Mutating a minibinder against a Fis family regulator

The target, a Fis family transcriptional regulator from Gammaproteobacteria: MKKTDKKHEKAIITALTKVCDQAMETFEGFQWLTHQVDFNDISRSIKVTCVFETRAQVSHFIGSPTGGEKRKEMSRLIQSELKPLGIQLQDSFKQIKFDSEEACLEEHQGKWNHRLGNL

The starting binder, 70 residues long: SAIAEILAAIGAAINYLIWQGKKLLKQALAELGGSDPNKLSEEERKELEKAIDEMIDKVVDEVYDELEKQ

Predicted starting complex, target first:
């Protein structure tokens, strides 16, 4: 592994920590977020998974008229914090995912490593 | 591929540990100060940010150093 991969990883985590802080204050049910990335092509490979408490909160967030605006707000927040790193998402609709602790508990016994490995 | 699944699992583990650690640090700081964990003072906020930055640095270094031993 390259030393620059560590630097990129730290920078991404730092930026997404700012997103997490804002999202906790802004979006009901938001719990945390995580990312997956291939350092050979960060902008095309990065995926951010936003985790809410319940399935219902996710469905409301992505599927309702009011939630649709909040989904766009979350996407803009994520992209705004990644842009200073030189990271421009190629398809934010596909690269920003929404999930829940409830779904992970029911489908993967709470084991996020297993659930995210299938994404 | 199996390699991609391993990388995804490592990334998820790093982020999960950091977010859980952040929640614990925020709660602990609020308990020591007797404040609302969501409305920290300026001093508490700076202390939390420093602790989070140090945790990120340590977790990433330890995980990547362990991977190099594989």
């Amino acid at each position: 592994m390259k030393k620059t991969d560590k630097k990129h990883e730290k920078a991404i985590i730092t930026a997404l920590t700012k997103v997490c802080d804002q999202a906790m204050e802004t979006f009901e049910g938001f719990q945390w977020l995580t990312h997956q990335v291939d350092f050979n092509d960060i902008s095309r490979s990065i995926k951010v998974t936003c985790v809410f408490e319940t399935r219902a909160q996710v469905s409301h967030f992505i599927g309702s008229p009011t939630g649709g605006e909040k989904r766009k707000e979350m996407s803009r927040l994520i992209q705004s914090e990644l842009k200073p790193l030189g990271i421009q998402l190629q398809d934010s609709f596909k690269q920003i995912k929404f999930d829940s602790e409830e779904a992970c508990l029911e489908e993967h016994q709470g084991k996020w490593n297993h659930r995210l490995g299938n994404l | 591929s199996a390699i991609a699944e391993i990388l995804a699992a490592i990334g998820a583990a790093i982020n999960y540990l950091i977010w859980q650690g952040k929640k614990l640090l925020k709660q602990a700081l609020a308990e020591l100060g007797g404040s609302d964990p969501n409305k920290l003072s300026e001093e508490e906020r700076k202390e939390l940010e420093k602790a989070i930055d140090e945790m990120i640095d340590k977790v990433v270094d330890e995980v990547y150093d362990e991977l190099e031993k594989q």

The site combined the target's N-terminal helix with a neighboring strand. The binder's first helix set N15 and W19 against that strand, while its second offered D57, D61 and D65 to target lysines K6 and K10. All structures and binding changes here were predicted by computation, and none was measured.

1. The first mutant was A12M+I56T. Binder A12 had only grazed target T34, H35, N113 and L116, while I56 rested on target I13. The calculation was indifferent, so the starting design stayed. In a shifted pose, M12 reached target Q36 and N118, but T56 nearly lost I13. Gains and losses may have cancelled.

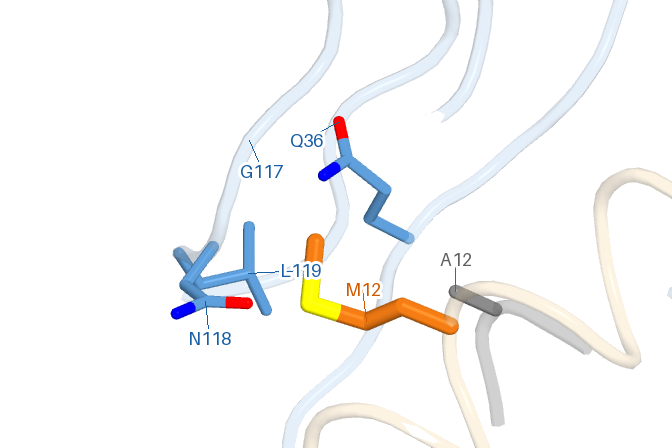
A12M near target Q36 and N118, with the old binder laid onto the new pose (old side chain gray, new orange, target residues blue). Here and below, any dashes link polar atoms that lie close in one sampled model; a bond that most other predictions lack is treated as absent in the text.

2. D57V+E68L replaced two binder acids: D57, salt-bridged to target K10, and E68, which scarcely reached target M1. The calculation favored this mutant, making it the best design so far. The pose moved, with V57 still against K10 and L68 lying across target M1, K2 and K3. Leucine plausibly suited the nonpolar parts of those side chains, although the gain belonged to the pair.

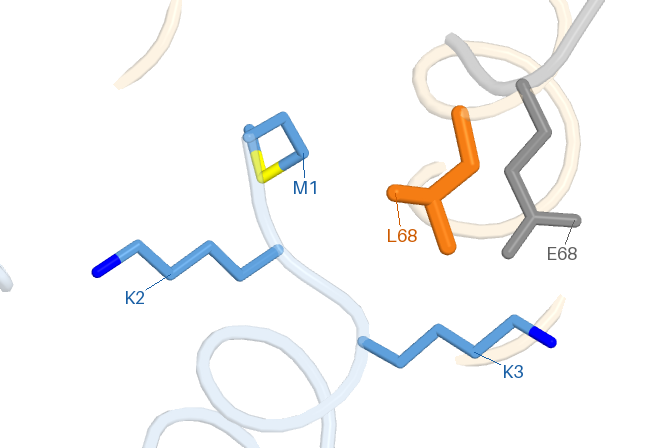
E68L beside target M1, K2 and K3, with the old binder laid onto the new pose.

3. In Q20I+V57D, the binder gave up a glutamine that touched target W32 and a valine that touched target K10. This was strongly disfavored. No reliable pose emerged, so contacts could not explain the result or assign it to either mutation.

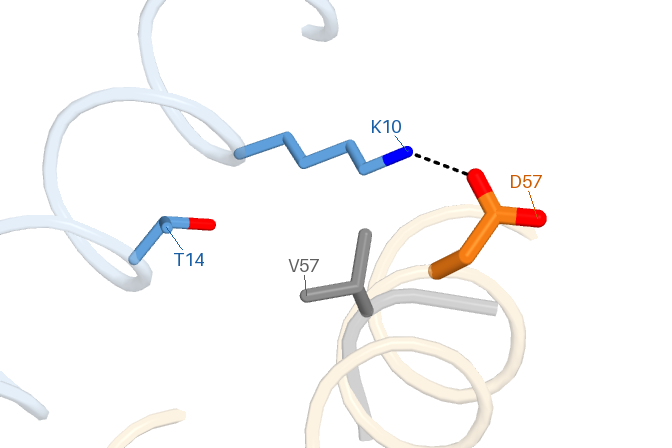
V57D with target K10 and T14.

4. L25K put a charge at a binder position with no consistent target contact. The calculation disfavored it heavily and could not place the binder with confidence. The leucine may have helped hold the binder's own helices together.

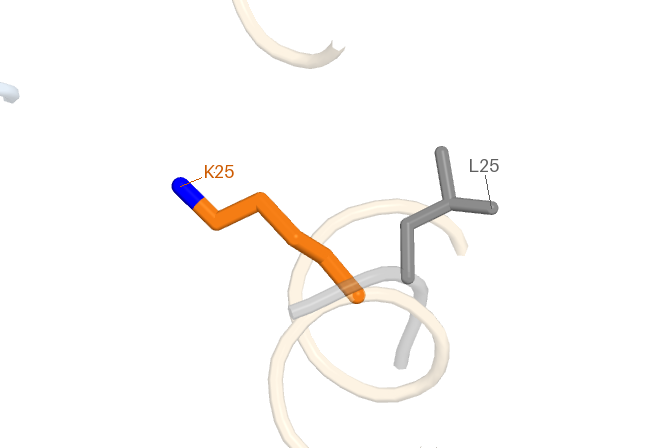
L25K laid onto the earlier pose, with no target residue close enough to draw.

5. D65T+L68R altered the binder's C-terminal end, where D65 paired with target K6 and L68 covered target M1, K2 and K3. The mutant was sharply disfavored, and its pose was uncertain. Removing an acid and adding a base beside so many lysines probably made the charges less compatible.

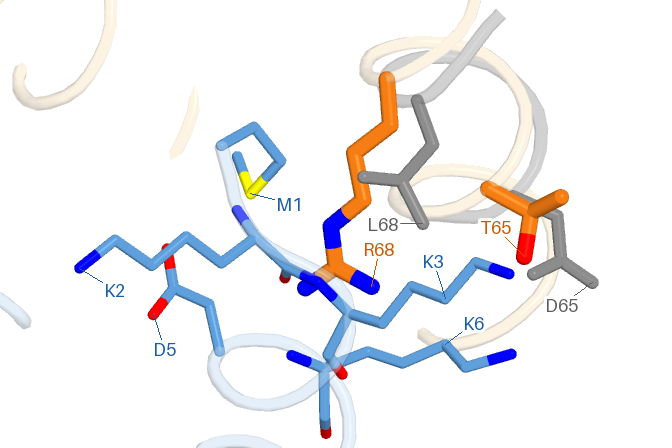
D65T+L68R laid onto the earlier pose, near target M1, K2, K3 and K6.

6. Next came Y16G+L68F. Binder Y16 had leaned on target W32 and W112, and L68 on the target's N-terminus. The calculation disfavored the pair by a wide margin, giving no dependable pose. Glycine removes aromatic packing and tends to loosen helices, though the bulkier F68 may also have contributed.

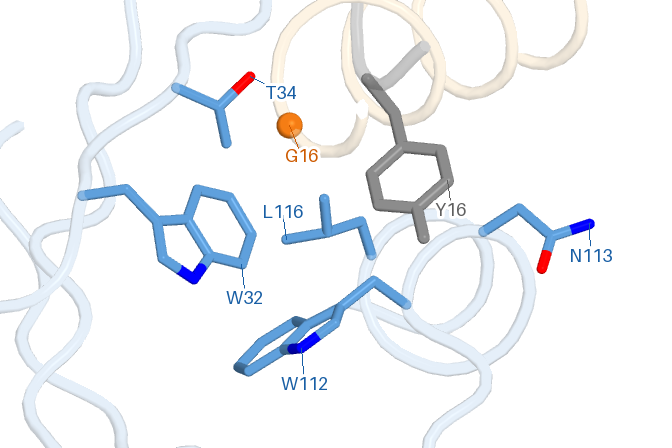
Y16G with target W32, T34 and W112.

7. W19F shrank a binder tryptophan that sat among target I13, L16, T17 and W32 through H35, hydrogen-bonding to H35. It was strongly disfavored, and the binder found no convincing placement. Phenylalanine lacks both the breadth and the ring NH of tryptophan, and either could have mattered between helix and strand.

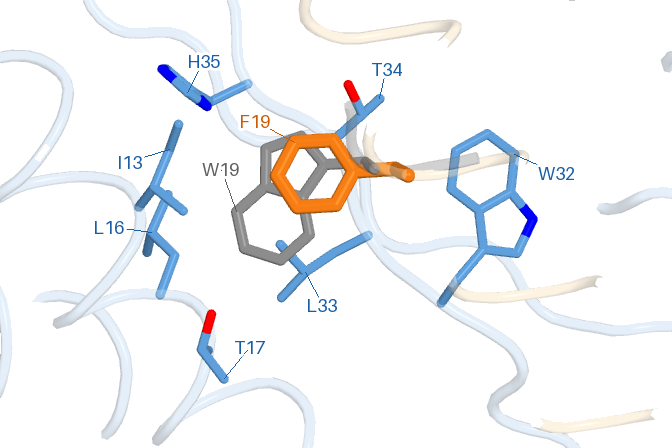
W19F laid onto the earlier pose, among target I13, L16, T17, W32 and H35.

8. K26Y+Y64E changed binder K26, salt-bridged to target D21, and binder Y64, which lay against target M1, K6 and E9. The calculation heavily disfavored it and left the pose unresolved. Possible costs included the lost salt bridge, the lost ring and a new acid near E9.

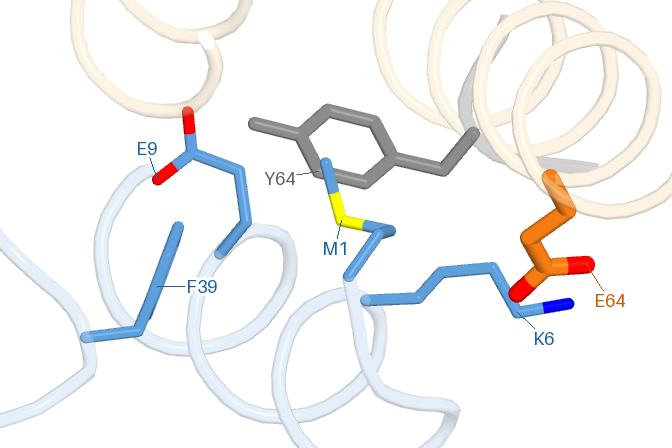
Y64E laid onto the earlier pose, near target M1, K6 and E9.

9. G11R+K22Y enlarged binder G11, which had no lasting contact, and replaced K22, which hydrogen-bonded to target T17. The mutant was favored and became the best design so far. R11 bonded to the backbone of target V37 and touched F39, while Y22 lay on target T17 and C20 and hydrogen-bonded to D21. Both added packing alongside a polar contact, so either could have helped.

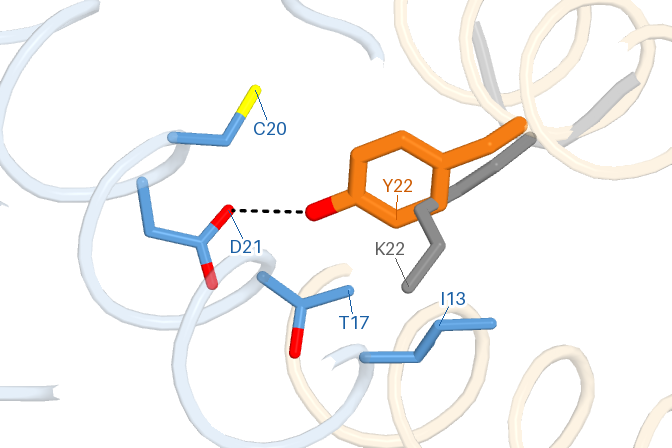
K22Y with target I13, T17, C20 and D21.

10. R11G+Y22G removed the binder side chains that met target V37 and F39, and target T17, C20 and D21, respectively. The calculation disfavored this sharply, with no trustworthy pose. Since earlier designs had tolerated G11, suspicion fell mainly on G22, though it was not tested alone.

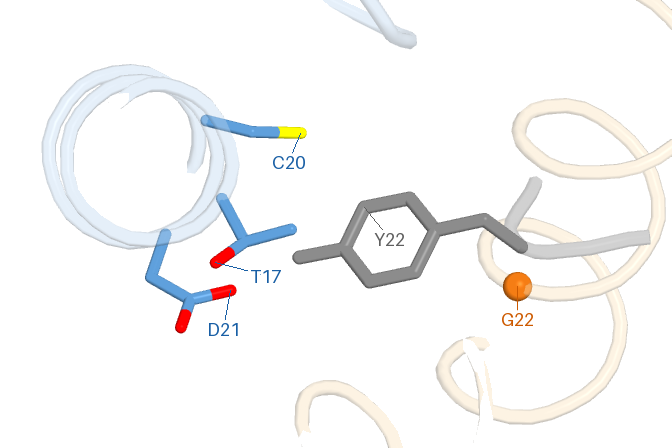
Y22G with target T17, C20 and D21.

11. Y64I exchanged the binder tyrosine that touched target M1, K6 and E9 and hydrogen-bonded to E9. It was strongly disfavored. Isoleucine kept those neighbors but lost the bond, and binder V57 and V60 lost contact with target K10. Tyrosine's reach and hydroxyl apparently helped seat the second helix.

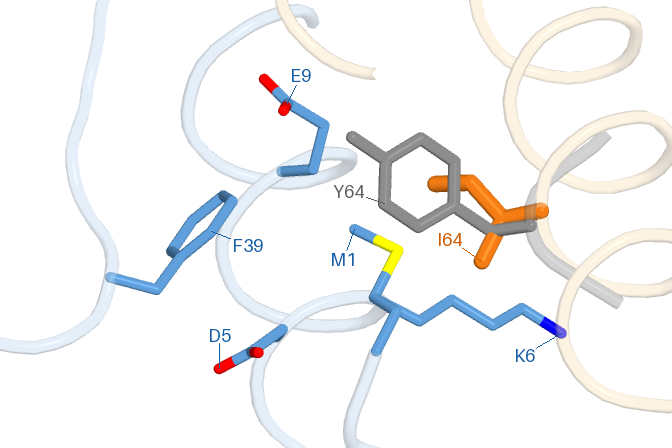
Y64I with target M1, K6 and E9.

12. In W19F+L68E, the outgoing tryptophan had spanned the target's helix and strand, bonding to H35, and the leucine had touched target M1, K2, K3 and K6. The calculation disfavored the mutant by a large margin. F19 stayed in the groove but lost target W32 and H35, while E68 kept only M1. This fit the earlier W19F result, although reduced packing at 68 may have added to the cost.

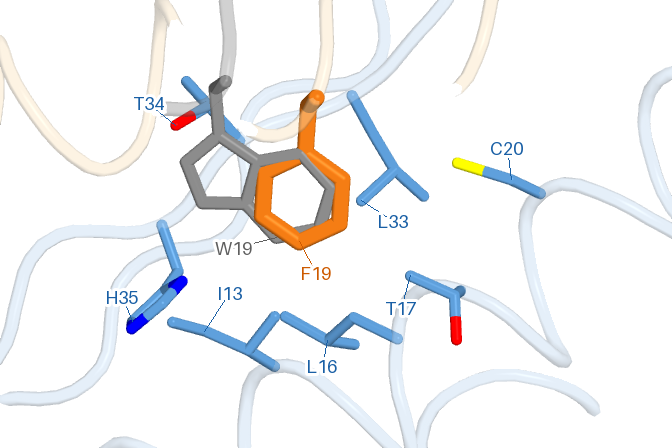
W19F among target I13, L16, T17, L33 and T34.

13. V57D, on its own, restored the binder's original aspartate where valine had touched target K10 and T14. The calculation strongly favored it, and it became the best design so far. D57 formed a salt bridge with K10, and the pose shifted, bringing binder A8, A9 and R11 against target Q36, N113 and E9, respectively. Charge pairing and repositioning probably both helped. The same mutation had fared poorly in mutant 3, suggesting that Q20I or the earlier background had made the difference.

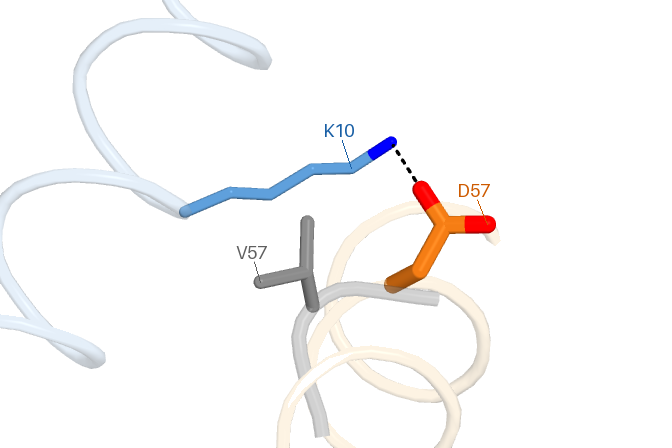
V57D beside target K10, with the old binder laid onto the new pose.

14. V60L+Y64F modified binder V60, which rested on target E9 and K10, and Y64, which contacted target M1, D5 and K6 and hydrogen-bonded to E9. The pair was disfavored. L60 additionally reached target K6 and I13, but F64 lost D5 and the hydrogen bond, and K10 switched its salt bridge from binder D61 to D53. The missing hydroxyl was a plausible cause, as with Y64I, though L60 could have shared the blame.

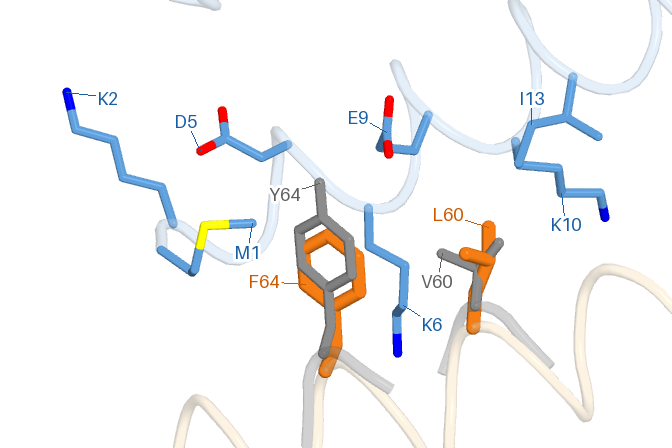
V60L+Y64F with target M1, K6, E9, K10 and I13.

15. R11E reversed the charge of a binder arginine that paired with target E9, touched H35 and bonded to the V37 backbone. The calculation disfavored it heavily. E11 merely brushed target V37 and F39. Glutamate could not donate that hydrogen bond and was probably repelled by E9.

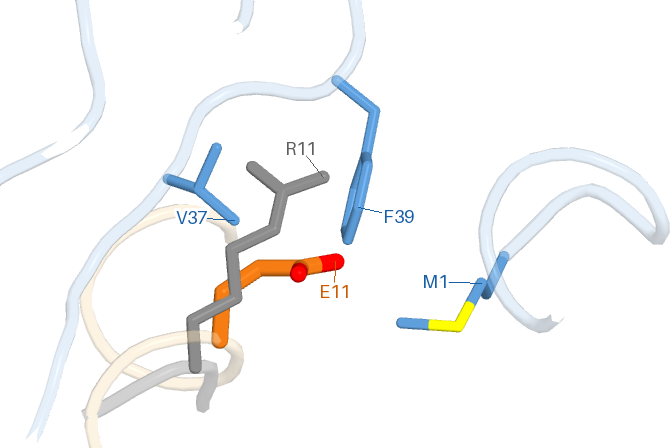
R11E near target V37 and F39, with the old binder laid onto the new pose.

16. I56N put a polar side chain where binder I56 had nestled against target K10, I13 and T14. This mutant was disfavored. N56 retained only I13, and binder R11 lost its bond to target V37. Asparagine likely covered this patch less well than nonpolar isoleucine, echoing the reduced contact of T56.

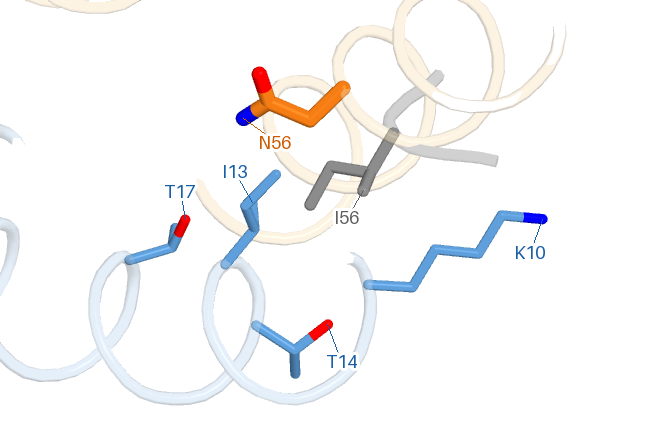
I56N with target K10, I13 and T14.

The best design overall was mutant 13, which differed from the start by G11R+K22Y+E68L and was strongly favored over it, with a confidently predicted interface.

Its sequence: SAIAEILAAIRAAINYLIWQGYKLLKQALAELGGSDPNKLSEEERKELEKAIDEMIDKVVDEVYDELLKQ

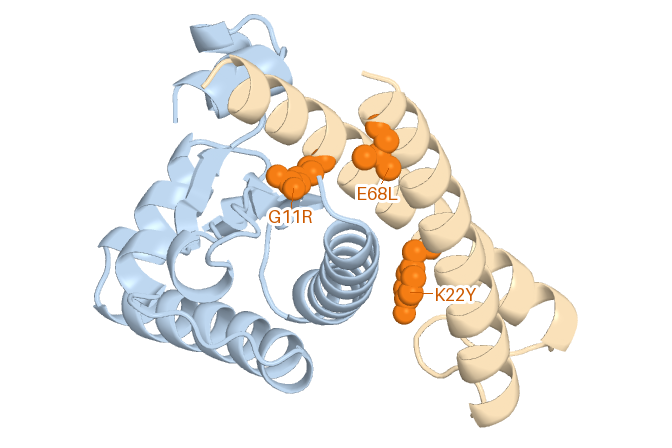
The final complex, with the target pale blue, the binder pale orange and the side chains of G11R+K22Y+E68L as orange spheres.

Against this target, the predictions favored a first binder helix carrying large side chains that could both pack and hydrogen-bond. That meant tryptophan at 19 between the target's helix and strand, arginine at 11 toward target E9 and V37, and tyrosine at 22 over target T17 and D21, although the last two arrived together. On the second helix, they favored nonpolar isoleucine at 56 against target I13, aspartate at 57 facing target K10, and tyrosine at 64 bonded to target E9. Acids at 61 and 65 near the target's lysines and leucine at 68 on target M1 completed the modelled interface, but were never tested alone.

The predictions argued against smaller side chains at binder positions 19 and 64, an acid at 11 and asparagine at 56. Paired mutations also cautioned against glycine at 16 or 22 and extra positive charge near the target's N-terminus. Even binder L25, with no consistent target contact, was better kept as leucine than changed to lysine.